# Shaping a nanobody against an Xre family regulator

The target is an Xre family transcriptional regulator from Monoglobus pectinilyticus.

Target sequence: MINKNNQQIIKTVLSEILLSKRKEYKLTQEAMAHKCHITCRSYVNLENAVSIPSTPTFINILIICDIDPGEFIKKLKNAGDYT

Starting nanobody, numbered sequentially along the chain: QVQLVESGGGLVQAGGSLKVSCAASGRTFRPYIMAWFRQAPGKEREFVSGIRLIGLAEYADSVKGRFTISRDNTKNTVSLQMDSLKPEDTAVYYCAATFNAGIRDYRPEDFDYWGQGTQVTVSS

Predicted complex (target, then binder):
């Protein structure tokens, strides 16, 4: 079970990956939200590490933004302590 | 609760290189953003470079191409490699950190933790 500290690290790592992808695509937050098929407010919350997406939304983001799940897990392990 | 300790400052001739480092301690996980600011006498503290948890780096225009920021999450350190140094790079360099992942503009007021500073002097 992921503790509260690891929940914040998940939010943070995802937010940084999304920021990196948006810079790569040269998109505004509004355009990125459209690409991901979510509201602009929902996308902004994700990119600011305020929220964790639902599982379906998360999977769609991985696919749409070409995010390697293995790289995501590697970044989580490097950023936090999992017991 | 987080303490930041800078090291590596000194005196160097123009065109030379210097590396400053900052170690963070006191918490069980890493600051989300670490950054370097600098302050020359009579001037306001200004952003130099910042680095996010996964390694995304930003640079002030005045240092792009000459400075390289890096971070080691296993050691909770951030380093700034400064090449092609100029006299105008002379300043006290401060390490800063925050646990607020939503910061975008790297303003000094957005950082919660600061080191004591390390002097970098570039002679002409």
């Amino acid at each position: 079970m992921i503790n509260k500290n690891n929940q914040q690290i998940i939010k943070t790592v995802l937010s940084e990956i999304l920021l990196s992808k948006r810079k790569e695509y040269k998109l505004t937050q509004e355009a990125m939200a459209h690409k991901c098929h979510i509201t602009c407010r929902s996308y902004v919350n994700l990119e600011n590490a305020v929220s964790i997406p639902s599982t379906p939304t998360f999977i769609n983001i991985l696919i749409i933004c070409d995010i390697d799940p293995g790289e995501f897990i590697k970044k989580l392990k490097n950023a936090g302590d999992y017991t | 609760q987080v303490q930041l300790v800078e090291s590596g400052g000194g005196l160097v001739q123009a065109g030379g290189s210097l590396k400053v480092s900052c170690a963070a301690s006191g918490r069980t996980f890493r600051p989300y953003i670490m950054a370097w600011f600098r302050q020359a006498p009579g001037k306001e503290r200004e952003f130099v470079s910042g680095i996010r948890l996964i390694g995304l780096a930003e640079y002030a225009d005045s240092v792009k191409g000459r400075f390289t920021i890096s971070r080691d999450n296993t050691k909770n350190t951030v380093s700034l490699q400064m090449d092609s140094l100029k006299p105008e790079d002379t300043a006290v360099y401060y390490c800063a950190a925050t646990f607020n992942a939503g910061i975008r503009d790297y303003r000094p007021e957005d950082f919660d933790y600061w080191g004591q500073g390390t002097q970098v002097t570039v002679s002409s």

Every structure and outcome here is a computer prediction, not a laboratory measurement.

## The CDR1 and CDR2 loops

Problem: What would you expect from R52K+L53R in the binder's CDR2?

Solution: Expect weaker binding. Position 52 stays positive, while 53 trades hydrocarbon for charge. Neither this candidate nor the starting design has a reliable pose, so contacts cannot say why. The starting design remains the current lead.

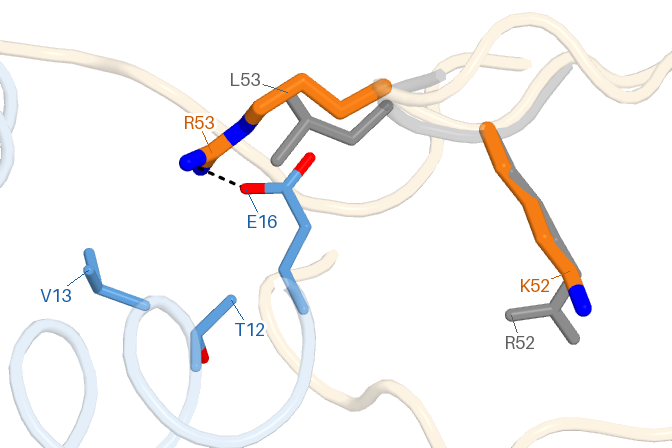
R52K+L53R with the old binder overlaid on the new pose, showing old side chains in gray, new ones in orange and target T12, V13 and E16 in blue. Each close-up shows one of several predicted models, with close polar atoms joined by dashes; the text follows the consensus of the predictions, so the two can differ.

Problem: Should I expect F29S+I54V to leave binding intact, or change it?

Solution: Change it for the worse, by prediction. CDR1 loses an aromatic ring and CDR2 a methyl group. Placement stays uncertain, and the pair is dropped.

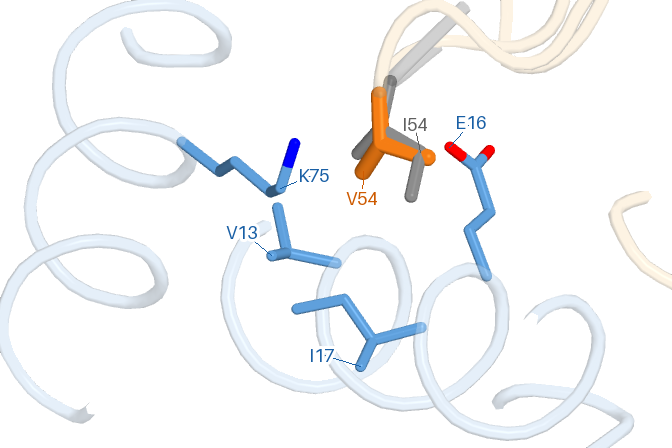
I54V with target V13, E16, I17 and K75.

Problem: Does T28D+L56V make the binder less effective?

Solution: Yes, predicted binding weakens. The candidate adds an acid to CDR1 and shortens a CDR2 side chain. Their effects cannot be separated, and neither is kept.

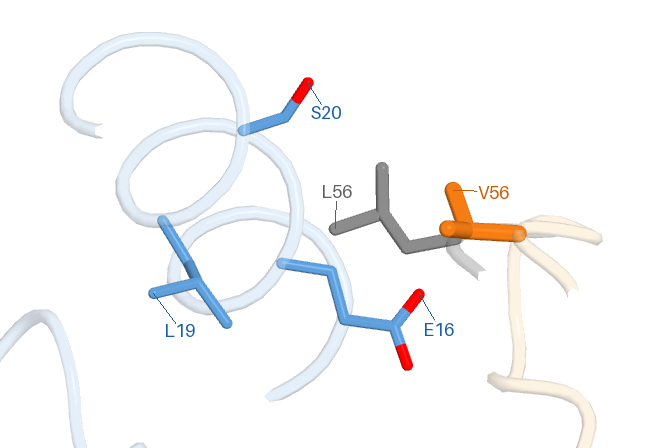
L56V with target E16, L19 and S20.

Problem: What would you expect from Y32E+I54K?

Solution: Expect weaker binding. Charges replace a CDR1 aromatic and a CDR2 hydrophobe. Charges are costly to bury, but no dependable pose shows whether that happens here. The current lead stands.

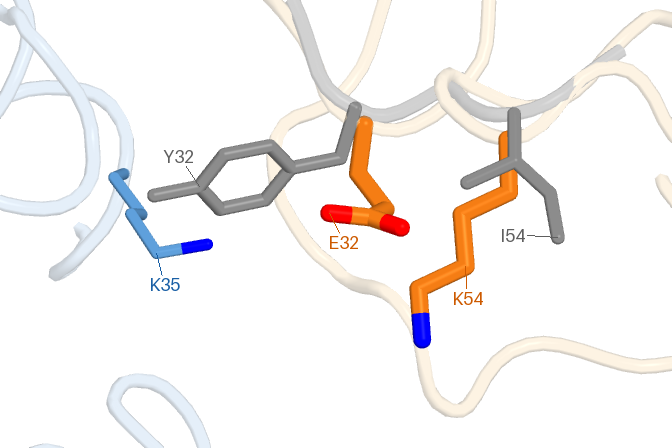
Y32E+I54K with target K35, the old binder overlaid on the new pose.

## CDR3 and its neighboring loops

Problem: Should I expect R52S+R104F to preserve binding, or change it?

Solution: Change it, with a predicted loss. CDR2 and CDR3 each give up an arginine, one for a small hydroxyl side chain and one for a ring. The interface remains undefined, and both are discarded.

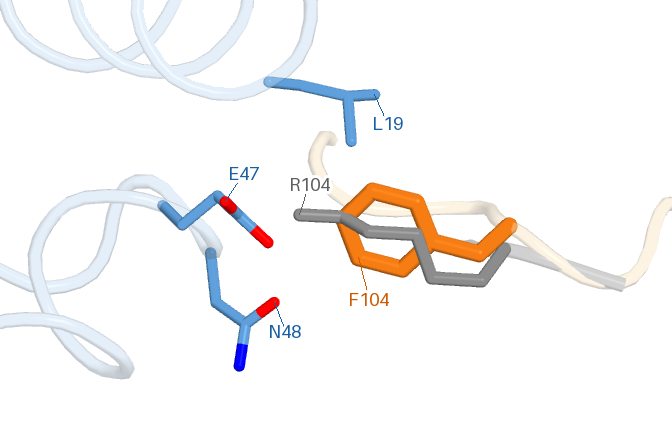
R104F with target L19, E47 and N48.

Problem: Does A101Y make the binder less effective?

Solution: Yes, as modelled. A large phenol replaces a methyl in CDR3, with no trustworthy contacts to explain the decline. The current lead keeps alanine.

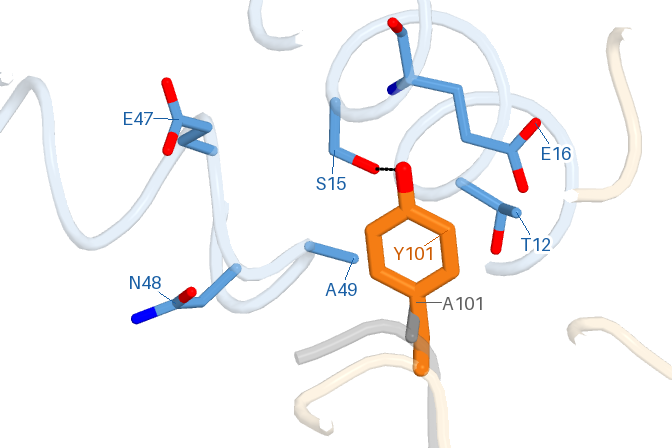
A101Y with target T12, S15, E16 and E47 through A49.

Problem: What would you expect from Y32F+R104T?

Solution: Expect roughly unchanged binding. Removing a CDR1 hydroxyl and a CDR3 charge leaves the pose unresolved, so the pair is not adopted.

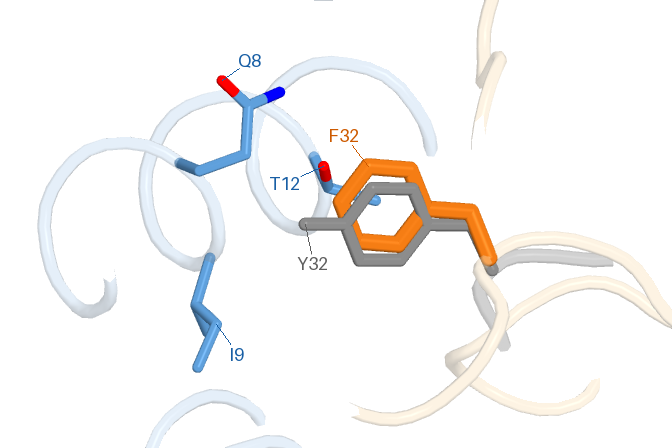
Y32F with target Q8, I9 and T12.

Problem: Should I expect T28G+G102D to leave binding intact?

Solution: No, the prediction worsens. CDR1 gains a flexible glycine, while CDR3 exchanges one for an acid. Either could alter loop shape, but the cause is unclear. The current lead holds.

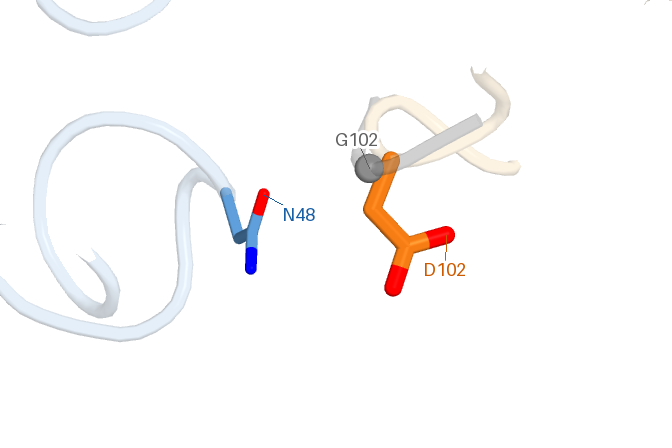
G102D with target N48.

Problem: Does F29S alone make the binder less effective?

Solution: No, predicted binding is about equal, and the substitution is left behind. Since losing this CDR1 ring makes little difference alone, the decline with F29S+I54V probably came from I54V or the combination.

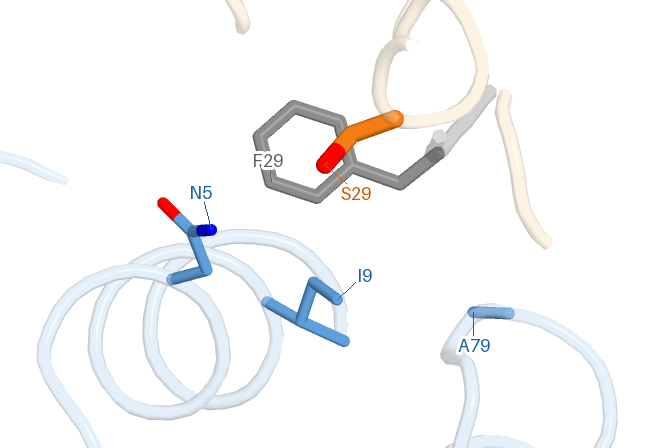
F29S with target N5, I9 and A79.

Problem: What would you expect from Y32F alone?

Solution: Expect much the same binding, again without a settled pose. The CDR1 hydroxyl seems unimportant in this background, and by comparison R104T appears to have done little either. Tyrosine stays.

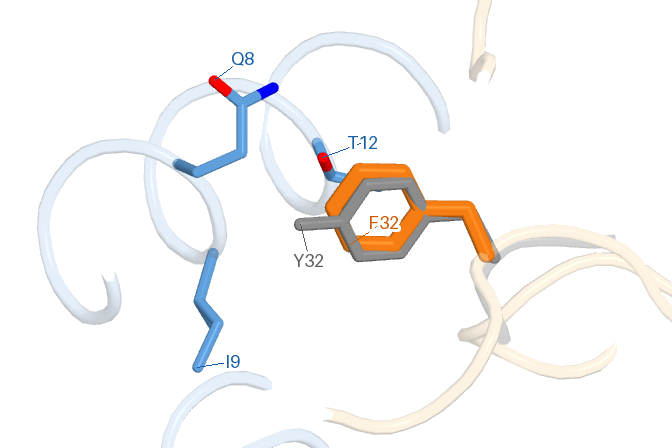
Y32F alone with target Q8, I9 and T12.

Problem: Should I expect A101D+G102I to preserve binding, or change it?

Solution: Change it for the worse, computationally. An acid and a bulky, branched side chain replace adjacent small CDR3 residues. No reliable contacts account for the result, and neither carries forward.

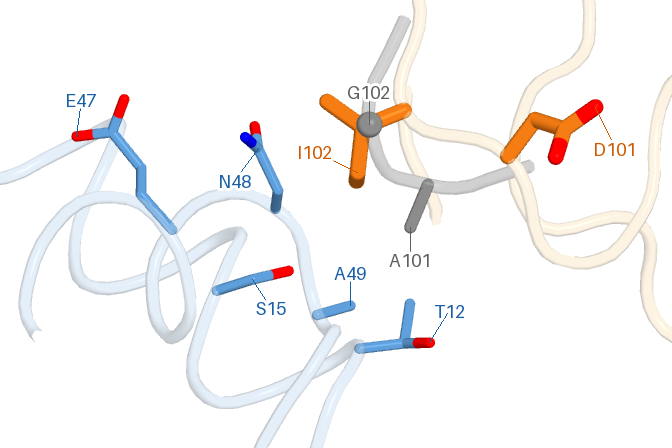
A101D+G102I with target T12, S15 and E47 through A49.

## Positions in and around CDR2

Problem: Does L56T make the binder less effective?

Solution: Yes, predicted binding falls, so leucine stays. Threonine, like the valine tried earlier, is shorter and branches next to the backbone. This CDR2 position may prefer leucine's reach, though no firm pose supports that inference.

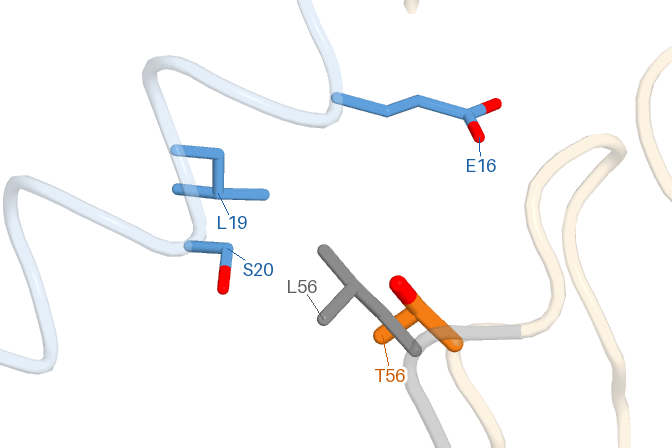
L56T with target E16, L19 and S20.

Problem: What would you expect from L53G?

Solution: Expect weaker binding. Glycine removes the side chain and loosens CDR2. Together with the candidate carrying L53R, this hints that hydrophobic bulk is useful here, although placement remains doubtful. L53 is retained.

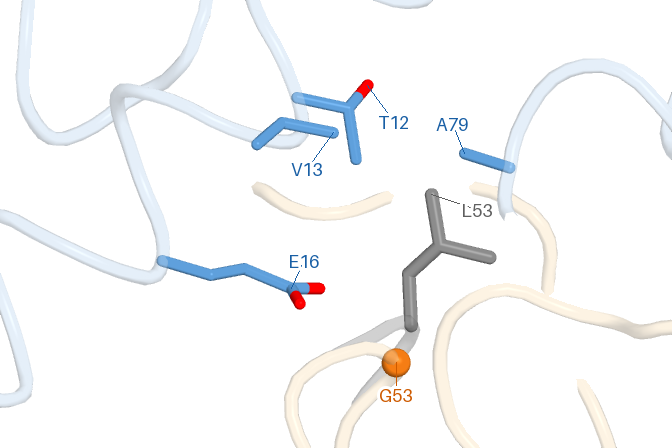
L53G with target T12, V13, E16 and A79.

Problem: Should I expect F29Y to leave binding intact, or change it?

Solution: Leave it roughly intact, by prediction. Adding a hydroxyl to this CDR1 ring matters as little as swapping the ring for serine. With no convincing pose, the starting design is still the current lead.

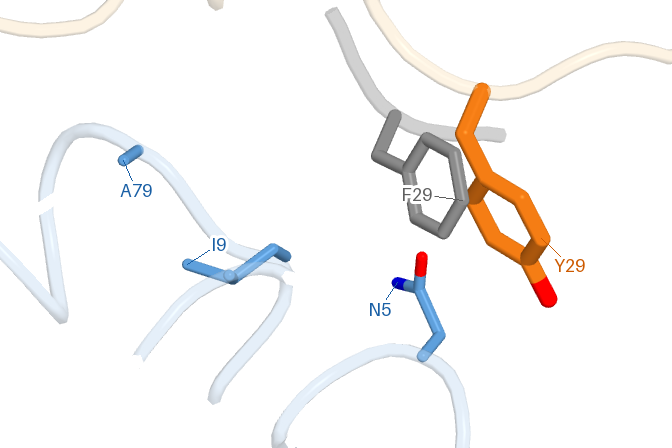
F29Y with target N5, I9 and A79.

Problem: Does R52F+I54L make the binder less effective?

Solution: No, it is predicted to be far more effective, and it becomes the current lead. Where there was no reliable pose, CDR2 now settles against a target helix. The binder's F52 rests on the target's E16 and L19. Its L54 lies against the target's V13, E16 and K75, and hydrogen-bonds through its backbone to E16.

Glutamate and lysine have hydrocarbon stems beneath their charged tips, so hydrophobic side chains can cover them while the tips find polar partners. That plausibly explains the fit. Candidates with lysine or serine at 52, or valine or lysine at 54, all fared worse, suggesting that size and shape count alongside hydrophobicity. All were paired substitutions, however, so neither position earns the credit alone.

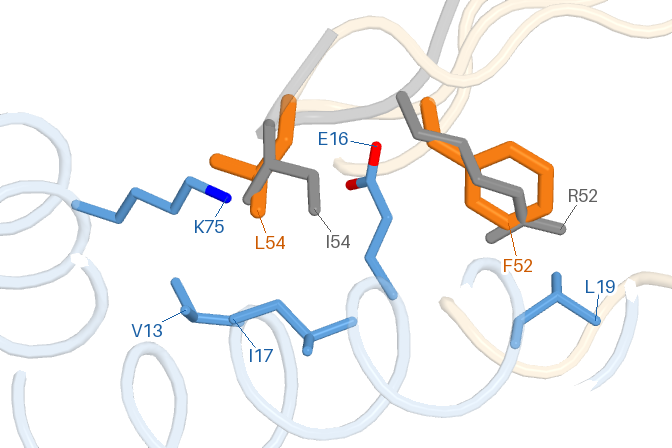
R52F+I54L with target V13, E16, I17, L19 and K75.

Problem: What would you expect from L53F+A101Y?

Solution: Expect stronger binding; this candidate becomes the current lead. In CDR2, F53 keeps leucine's backbone hydrogen bond to the target's E16 and its contact with A79, and also reaches T83. In CDR3, A101 only grazed the target's T12, S15 and A49, whereas Y101 sits firmly against T12 and A49.

Elsewhere, the binder's P31 meets the target's T12 and T83, and framework N73 meets the target's Y82. The binder's Y32 loses contact with the target's Q8 and T12. The larger rings probably fill space better, but their shares are unknown. A101Y alone worsened the starting design's prediction, so it may need an anchored CDR2, or F53 may be carrying the pair.

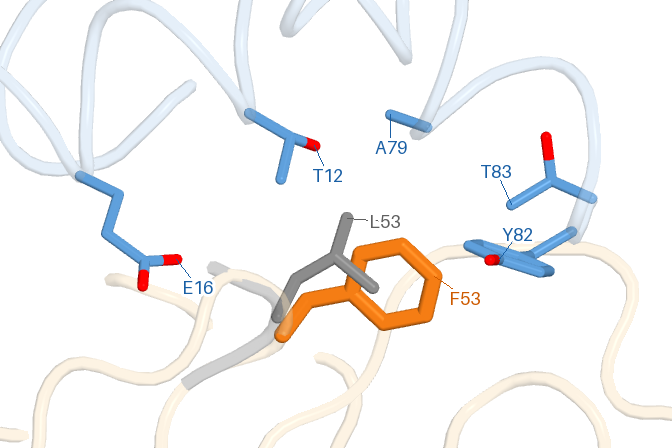
L53F with target T12, E16, A79, Y82 and T83.

## CDR1 at position 31

Problem: Should I expect P31L to leave binding intact, or change it?

Solution: Change it, with a large predicted gain, and it takes over as the current lead. Proline touched the target's T12 and T83. Leucine keeps those contacts and extends to I9 and A79, bridging hydrophobic surface from both ends of the target chain.

The binder's F29 now also leans on the target's Q8 and T83, while its R30 forms a backbone-to-backbone hydrogen bond with the target's Y82. Leucine's reach probably helps, and removing proline's ring may free CDR1 to settle closer.

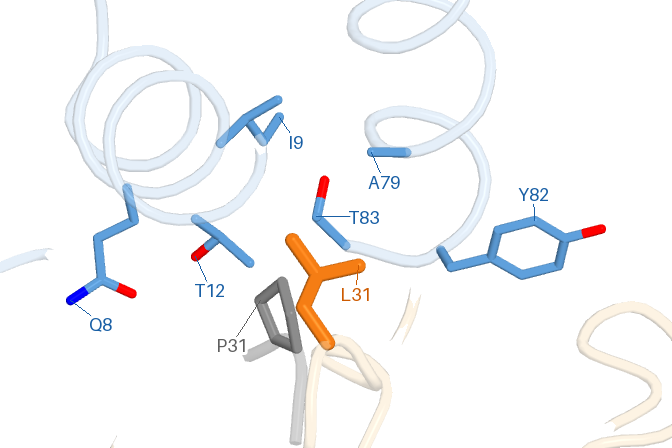
P31L with target Q8, I9, T12, A79, Y82 and T83.

## What the target wants

The best design carries P31L+R52F+L53F+I54L+A101Y. It has a confidently modelled interface and far better predicted binding than the start.

Final sequence: QVQLVESGGGLVQAGGSLKVSCAASGRTFRLYIMAWFRQAPGKEREFVSGIFFLGLAEYADSVKGRFTISRDNTKNTVSLQMDSLKPEDTAVYYCAATFNYGIRDYRPEDFDYWGQGTQVTVSS

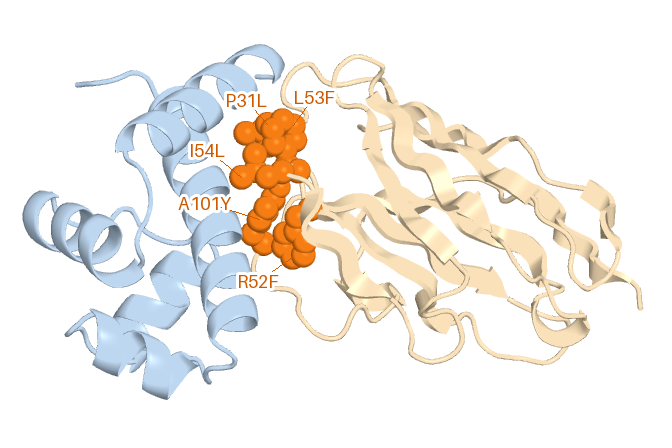
The whole final complex, with the target pale blue, the binder pale orange and side chains that differ from the start as orange spheres.

The predictions favor large hydrophobic side chains on CDR2: phenylalanine at 52 and 53, and leucine at 54 and 56. These cover the target's V13, E16, L19, K23, K75, A79 and Y82, while the backbone of binder residues 53 through 56 hydrogen-bonds to E16. Leucine at binder position 31 suits the target's I9, T12, A79 and T83. Tyrosine at 101 fits against the target's T12 and A49, though its own benefit is unproven.

Polar contacts surround this core. The binder's E58 and R104 form salt bridges with the target's K23 and E47, respectively, although R104 also lies near the like-charged target R22. The binder's R30 backbone and T74 hydrogen-bond to the target's Y82. None of these residues was varied once a pose emerged.

The predictions discourage proline at binder position 31, glycine at 53 and threonine at 56. More tentatively, they argue against smaller side chains across CDR2's hydrophobic positions, and against positive charge at 52 through 54.